# Reshaping a nanobody against a Campylobacter carrier protein

The target was a carrier domain-containing protein from Campylobacter sputorum, possibly just one domain of it, and the binder was a 121-residue nanobody.

Target sequence: MDKKIADIVINCLDETVQNYTDLTLKADENTIIFGENGALDSLALVALISEIESEISNKFNKDIILASEKAMSMKNSPFLNVKSLSKFIYEEMNESNGN

Starting nanobody: QVQLVETGGGLVQPGGSLRLSCAASGFDISSRESGWARQVPGKGLEWVSYIYLDGRITYQDSVKGRFTISRDNAKSTVYLQMNSLKPEDTAVYYCATIKVDYRRAYFYISWGQGTQVTVSS

Computed backbone of the complex, before any changes:
């Protein structure tokens, strides 16, 4: 599960970088996504999040919302890097099931 | 409670114009980024235009010179003026606002319900 989620994030991020930035990078688990040192600006992050939500809905039949007020209240942003975003996605998928 | 309501969609002939409005409530629109996205049924979401927090504006290449995004803070409204419309502009158009904090890497999207634009003879 964690490996599948990280792969989805990495693949979506690679496409977003190609489509919304002039960067040439190959994403991995440590890639910084957003923030002062992130690869993506706000528009690119919007595009990334929307694509990830669509992929999760398609592959796992789960509708999660990542760019929510919950994410805003976390001590450390889930949008910082691939690893933190992947963990957040996993938790949101399991909270939807457990609730 | 943040709410976004789009209006101004409809049926128009090729070469025509429409002005979309997105009325925002529950927050200070000047403190957010704003944009318009569109979706053709069976296709992915496509970002059309965007206003960054610092006031920079971007357009998708296919609409440059034809579409103009603007914002009226006093009316809490974001606009998309669409001129020289083409059949390929047919889509559901969604307004969005984005709360962003680059220092903390925080990010929050609010979406409208969408308005249909159909360009056909």
């Amino acid at each position: 599960m964690d490996k599948k989620i990280a792969d989805i994030v990495i693949n979506c991020l690679d496409e977003t970088v190609q489509n919304y930035t002039d960067l040439t990078l190959k994403a991995d688990e440590n890639t910084i996504i957003f923030g002062e040192n992130g690869a993506l600006d706000s528009l690119a992050l919007v595009a990334l999040i929307s694509e990830i939500e669509s992929e999760i809905s398609n592959k796992f039949n789960k509708d999660i919302i990542l760019a929510s007020e919950k994410a805003m209240s976390m001590k450390n942003s889930p949008f910082l890097n691939v690893k933190s975003l992947s963990k957040f996605i996993y938790e949101e998928m399991n909270e939807s099931n457990g609730n | 409670q943040v709410q976004l309501v789009e209006t101004g969609g409809g049926l128009v002939q090729p070469g025509g114009s429409l002005r979309l409005s997105c009325a925002a409530s529950g927050f200070d629109i000047s403190s957010r980024e704003s944009g318009w996205a569109r979706q053709v049924p069976g296709k992915g979401l496509e970002w059309v235009s965007y206003i960054y927090l610092d006031g920079r504006i971007t357009y998708q290449d296919s609409v440059k010179g034809r579409f103009t995004i603007s914002r009226d803070n006093a009316k809490s409204t974001v606009y998309l003026q669409m001129n020289s419309l083409k059949p390929e502009d047919t889509a559901v158009y969604y307004c969005a606002t984005i709360k962003v904090d680059y220092r903390r890497a925080y990010f929050y999207i609010s979406w409208g319900q969408g308005t249909q634009v159909t360009v056909s003879s």

The nanobody sat across a helical stretch of the target and the neighbouring loops. Its framework Trp47 and CDR2 residues Tyr50 and Tyr52 surrounded the target's Leu43, while Glu33 in CDR1 hydrogen-bonded to the target's Ser42. CDR3 covered the rest, from the target's Phe34 across Val46 to Ala67, Met72 and Ser77. Numbering runs sequentially along each chain and follows no antibody scheme.

All structures and effects described here were computed, and none was measured in an experiment. A script chose the swaps, making each mutant from the running best.

## 1. Y102R

Y102R, in CDR3, was predicted to be tolerated. Tyrosine had lain against the target's Phe34, Gly35 and Asp41 and hydrogen-bonded to Glu36 and Ser42. Arginine kept to Phe34 and Gly35, bonding to the latter's backbone, with no evident net cost. The starting design remained the running best.

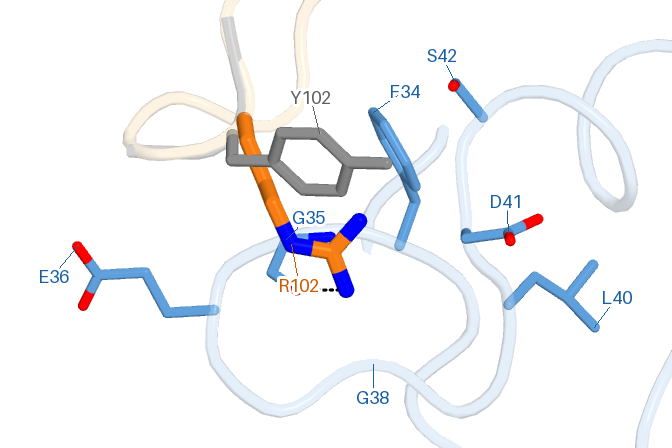
Y102R near the target's Phe34, Gly35 and Ser42, with the old side chain gray, the new one orange and target residues blue. Here and below, any dashes link polar atoms that lie close in one sampled model; the description keeps to bonds found in a majority of the models.

## 2. A105F/F107W

The CDR3 pair A105F/F107W came out far behind in the prediction. Phe105 touched the target's Phe34 and Gly35 but lacked alanine's backbone bond to Ser77. Trp107 traded the target's Ala67 for Met72, and the binder's Ile109 lost its backbone bond to Ala67. The added bulk may have displaced the loop, though neither swap could be blamed individually.

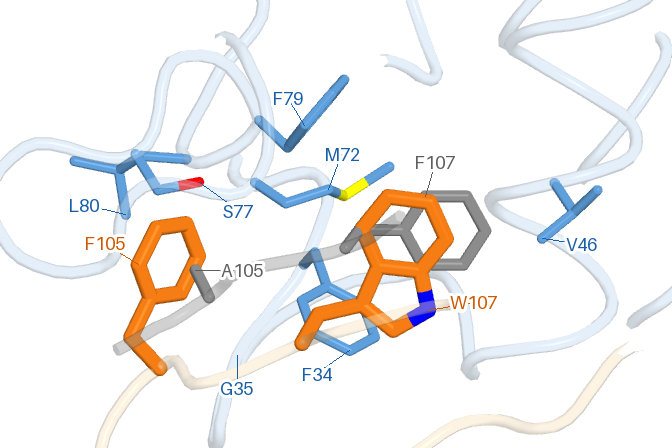
A105F/F107W among the target's Phe34, Val46, Met72 and Phe79.

## 3. Y108F

With Y108F, predicted affinity held steady, and the swap was not kept. Phenylalanine rested against the target's Ser68, Glu69 and Met72 just as tyrosine had, suggesting that this CDR3 hydroxyl contributed little.

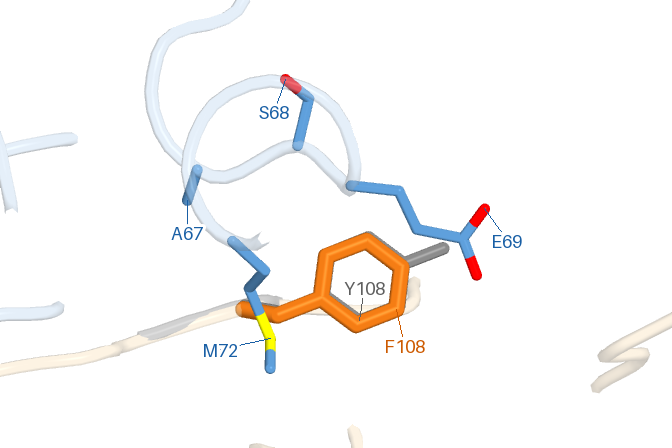
Y108F beside the target's Ser68, Glu69 and Met72.

## 4. Y106D

Y106D was predicted to be harmless, but no improvement. This CDR3 tyrosine had contacted the target's Met72 and Ser77 and bonded to the backbone of Met74 and Lys75. The short, charged aspartate only grazed the surface, so those interactions apparently brought little net benefit.

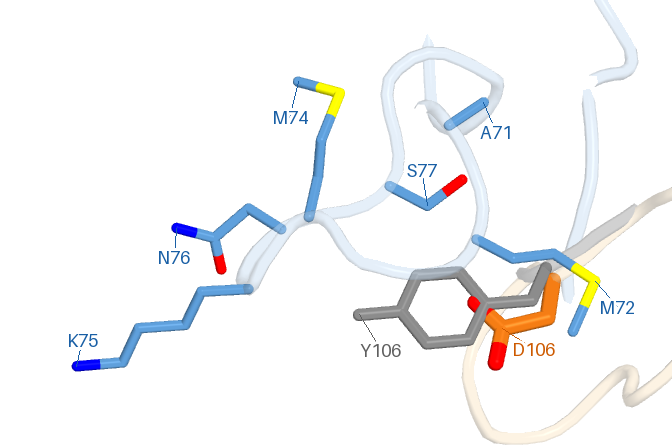
Y106D near the target's Met72, Met74, Lys75 and Ser77.

## 5. Y102N

The modelled interface was about as good with Y102N, which was set aside. Asparagine reached only the target's Gly35, giving up tyrosine's ring contacts and hydrogen bonds. As with arginine, an extensive set of contacts proved dispensable.

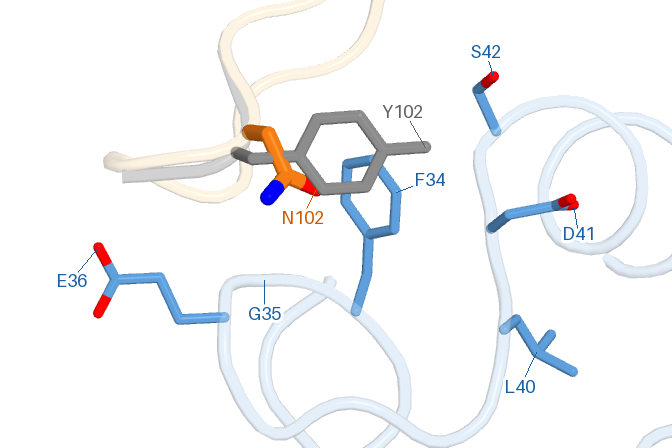
Y102N beside the target's Phe34, Gly35 and Ser42.

## 6. F107Q

F107Q came out level in the prediction and was not carried forward. Phenylalanine had filled a largely hydrophobic patch including the target's Phe34, Leu45, Val46 and Phe79. Glutamine still touched Leu45 and Val46 and bonded to the backbone of Ser42 and Val46. Those bonds may have offset the lost ring and the bonds that the binder's Tyr106 also lost.

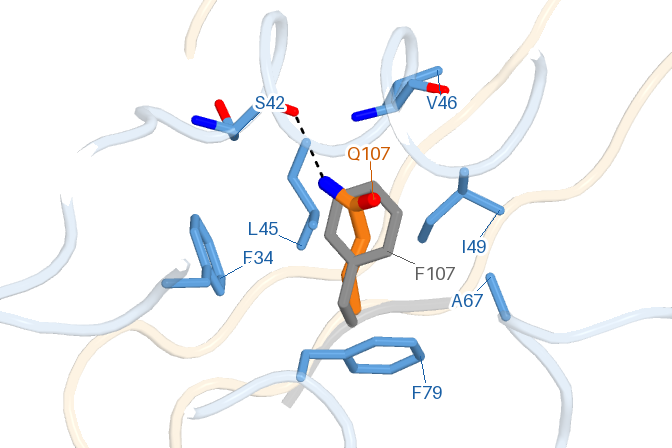
F107Q against the target's Ser42, Leu45 and Val46.

## 7. Y102F

Y102F left predicted affinity essentially unchanged, and the running best stood. The ring stayed against the target's Phe34 and Gly35, but the bonds to Glu36 and Ser42 disappeared. Charged, polar and nonpolar replacements had now all been accommodated here.

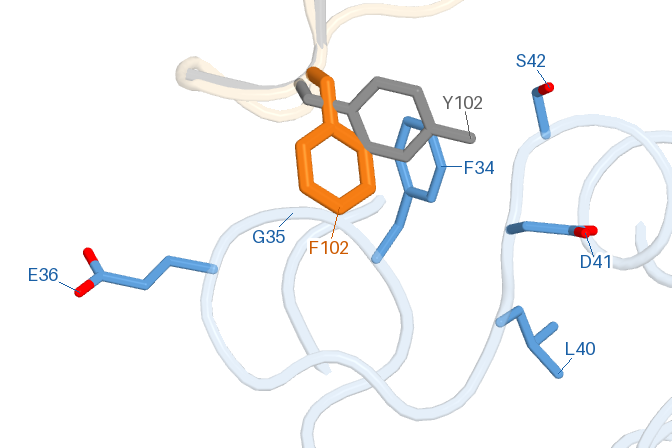
Y102F next to the target's Phe34, Gly35 and Glu36.

## 8. Y52A

Y52A, in CDR2, was predicted to be damaging. Tyrosine had hydrogen-bonded to the target's Asp41 while covering Leu43, and alanine reached neither. The binder's Ile109 also lost its backbone bond to the target's Ala67. A ring tipped with a hydroxyl plausibly suits this spot, where an acid sits beside a hydrophobic side chain.

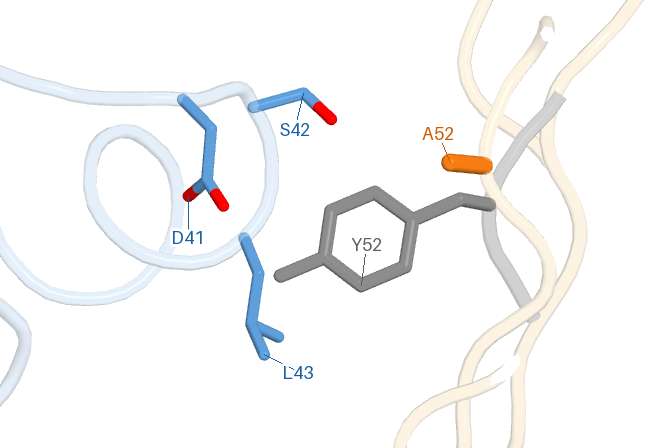
Y52A opposite the target's Asp41, Ser42 and Leu43.

## 9. Y106L

Predicted affinity rose with Y106L, making it the running best. Leucine gave up tyrosine's bonds to the target's Met74 and Lys75, kept Met72 and Ser77, and reached Phe79. Meanwhile, the binder's Arg104 gained bonds to the backbone of the target's Met72 and Met74. A branched hydrophobic side chain may fit between methionine and phenylalanine better than tyrosine or aspartate, while leaving room for the arginine.

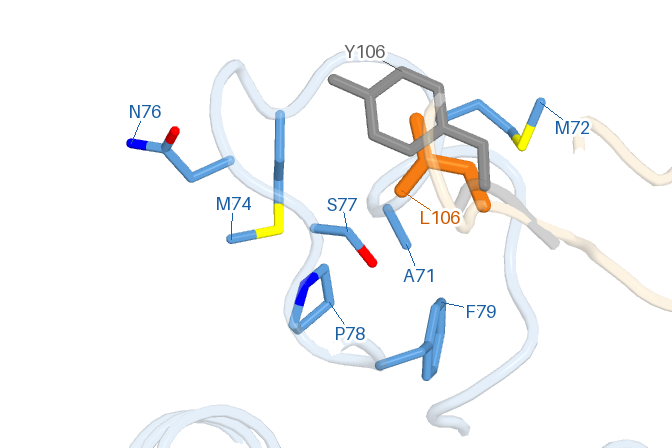
Y106L among the target's Met72, Ser77 and Phe79.

## 10. I109L

I109L, in CDR3, came out behind in the prediction. Isoleucine had touched the target's Val46 and Ala67 and paired backbones with Ala67, whereas leucine kept only a contact with Ala67. The new bonds from the binder's Arg104 vanished too. Branching close to the backbone may help hold this end of the loop in place.

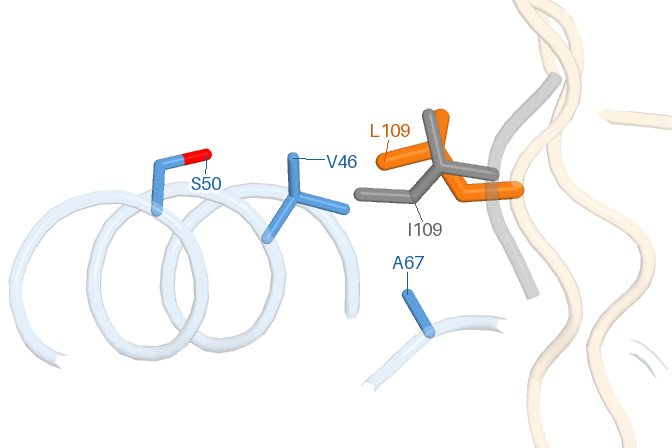
I109L near the target's Val46, Ser50 and Ala67.

## 11. R103G

R103G was predicted to be neutral and was not retained. Neither arginine nor glycine made lasting contact with the target from this CDR3 position, which probably explains the indifference.

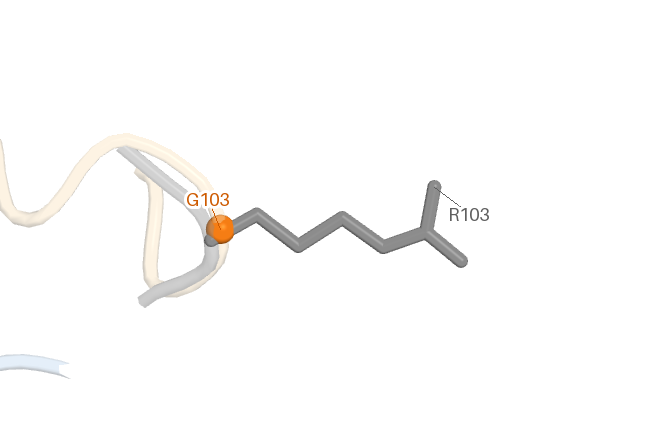
R103G, with no target residue close enough to be drawn.

## 12. L106P

The modelled interface deteriorated with L106P. Proline held on to the target's Met72 but lost leucine's contacts with Ser77 and Phe79. Its shorter reach and rigid backbone may both have undone what leucine had gained.

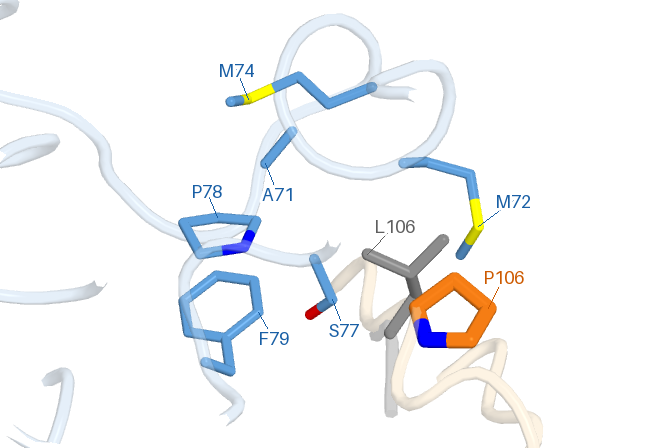
L106P beside the target's Met72, Ser77 and Phe79.

## 13. D101W/A105N

Together, the CDR3 swaps D101W/A105N were predicted to be harmful. Trp101 reached the target's Met72, where aspartate had made no regular contact. Asn105 preserved the backbone bond to the target's Ser77 but lost alanine's contact with Phe34. That loss may have mattered, but the two effects could not be separated.

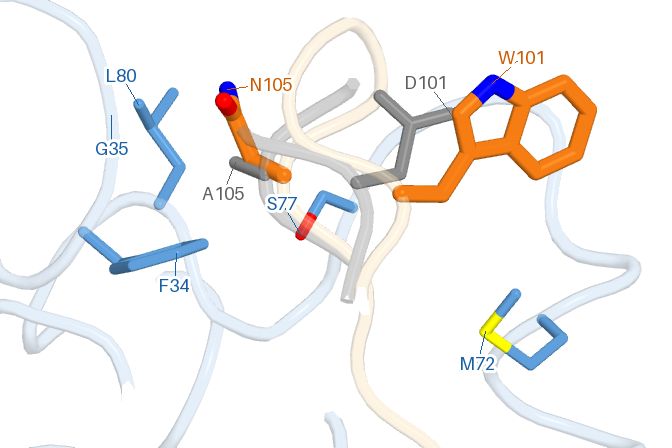
D101W/A105N near the target's Phe34, Met72 and Ser77.

## 14. Y50E

Predicted affinity fell sharply with Y50E, in CDR2. Glutamate still touched the target's Leu43 and added a bond to Ser42, while the binder's Arg103 gained a salt bridge to the target's Glu36. However, the binder's Leu106 lost touch with the target's Phe79. Placing a charge against leucine, near the target's acidic Asp41, probably cost more than the new bonds returned.

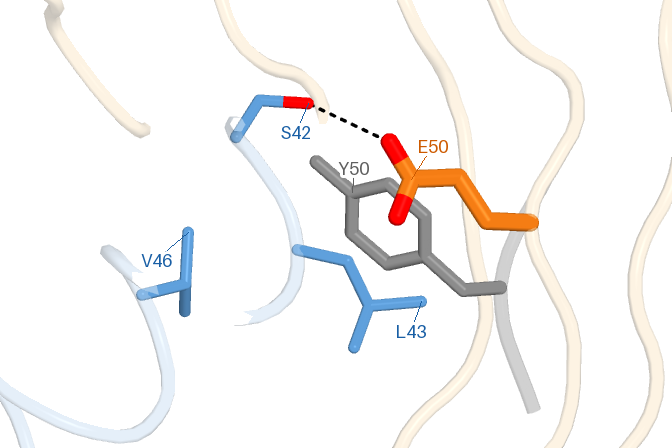
Y50E against the target's Ser42, Leu43 and Val46.

## 15. Y52L/A105S

Y52L/A105S was predicted to be very damaging. Leu52 merely brushed the target's Asp41 and Leu43, without tyrosine's hydrogen bond, and the binder's Trp47 slipped off Leu43. Ser105 kept alanine's contacts and added a bond to the backbone of the target's Phe34. The earlier Y52A result made position 52 the likelier cause, without proving it.

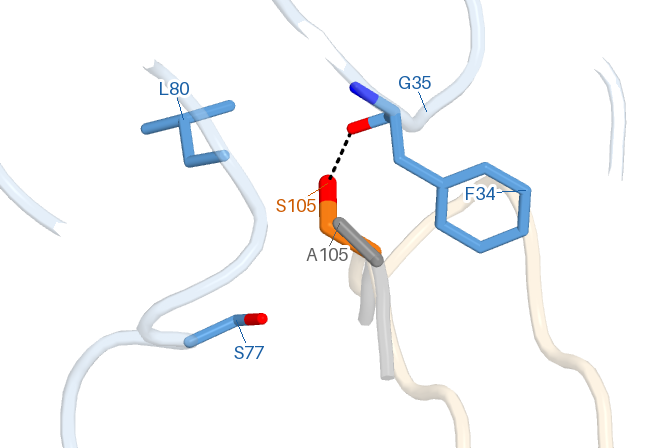
The A105S swap beside the target's Phe34, Gly35 and Ser77.

## 16. F107L

F107L was predicted to be advantageous and joined Y106L in the running best. Phenylalanine had by now been touching the target's Leu45, Val46, Ile49, Ala67 and Phe79. Leucine kept Leu45 and Val46, exchanging the others for Phe34 and Ser42. It may have settled against the helix more easily than a rigid ring while staying more hydrophobic than glutamine.

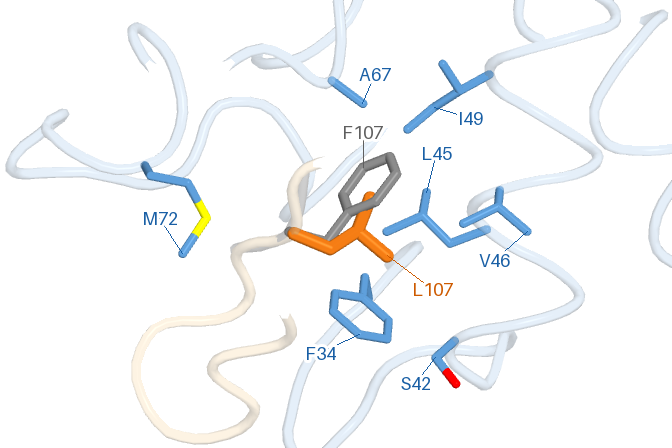
F107L among the target's Phe34, Ser42, Leu45 and Val46.

## 17. A105G

The prediction hardly moved with A105G, so alanine stayed. Glycine lost the contact with the target's Phe34 but retained the backbone bond to Ser77, which needs no side chain. Alanine's methyl group seemed to add little.

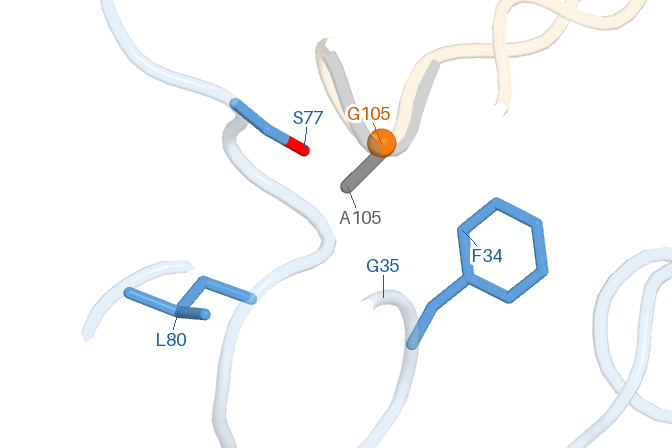
A105G near the target's Phe34 and Ser77.

## 18. Y52R/L107Y

The modelled interface deteriorated greatly with Y52R/L107Y. Arg52 formed a salt bridge with the target's Asp41 but left Leu43. Tyr107 reached the target's Ala67 and Phe79 while losing leucine's contact with Ser42. Uncovering Leu43 and putting a hydroxyl-bearing ring into a hydrophobic patch could each have hurt.

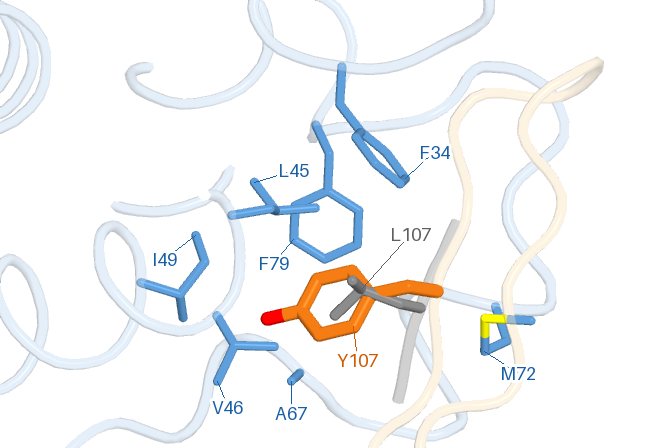
The L107Y swap among the target's Leu45, Val46, Ala67 and Phe79.

## 19. A105F/Y108A

A105F/Y108A came out ahead in the prediction, and both swaps were kept. Phe105 extended alanine's reach from the target's Phe34 to Gly35 and Glu36, this time preserving the backbone bond to Ser77. Ala108 still touched the target's Ser68 and Met72 but released Glu69, which formed a salt bridge with the binder's Lys99. A larger nonpolar contact and room for an ion pair are both plausible gains, though neither swap was tested alone.

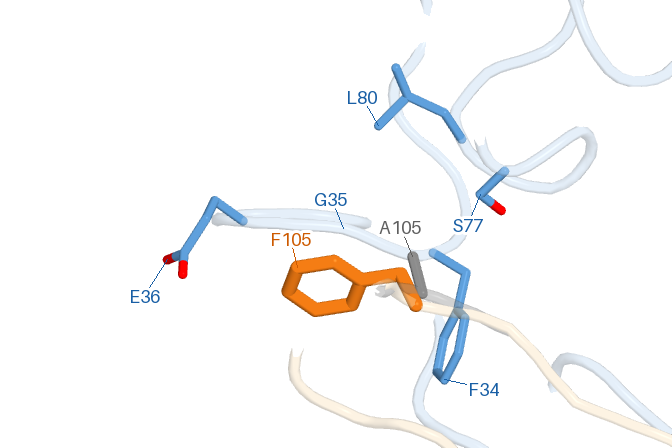
The A105F swap against the target's Phe34, Gly35 and Glu36.

## The resulting design

The overall best carried A105F/Y106L/F107L/Y108A, all in CDR3. It came out far ahead of the start in the prediction, with a confidently modelled interface.

Final nanobody: QVQLVETGGGLVQPGGSLRLSCAASGFDISSRESGWARQVPGKGLEWVSYIYLDGRITYQDSVKGRFTISRDNAKSTVYLQMNSLKPEDTAVYYCATIKVDYRRFLLAISWGQGTQVTVSS

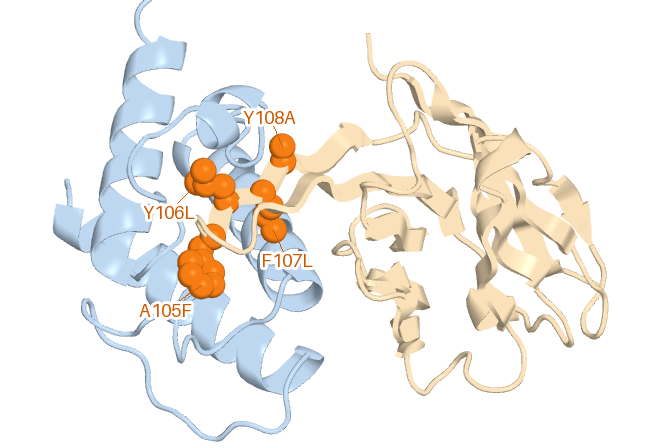
The whole final complex, with the target pale blue, the binder pale orange and side chains that differ from the start as orange spheres.

## What this target wants

The predictions favored keeping the binder's Tyr50 and Tyr52, alongside the untested Trp47, around the target's Leu43, with Tyr52 bonding to Asp41. Glutamate at 50 and every mutant that replaced Tyr52 fared poorly, even when they gained polar bonds.

In CDR3, they favored medium-sized aliphatic side chains: Leu106 for the target's Met72 and Phe79, Leu107 for Leu45 and Val46, and Ile109 for Val46 and the backbone pairing with Ala67. Phe105, against the target's Phe34 loop, was favored together with a small residue at 108. Positions 102 and 103 were permissive.

The predictions argued against proline at 106, leucine at 109 and the D101W/A105N pair. Tryptophan and tyrosine at 107 also deserve caution, although each was tried only alongside another swap. Overall, the models favored well-fitted hydrophobic side chains over simply adding bulk or hydrogen bonds.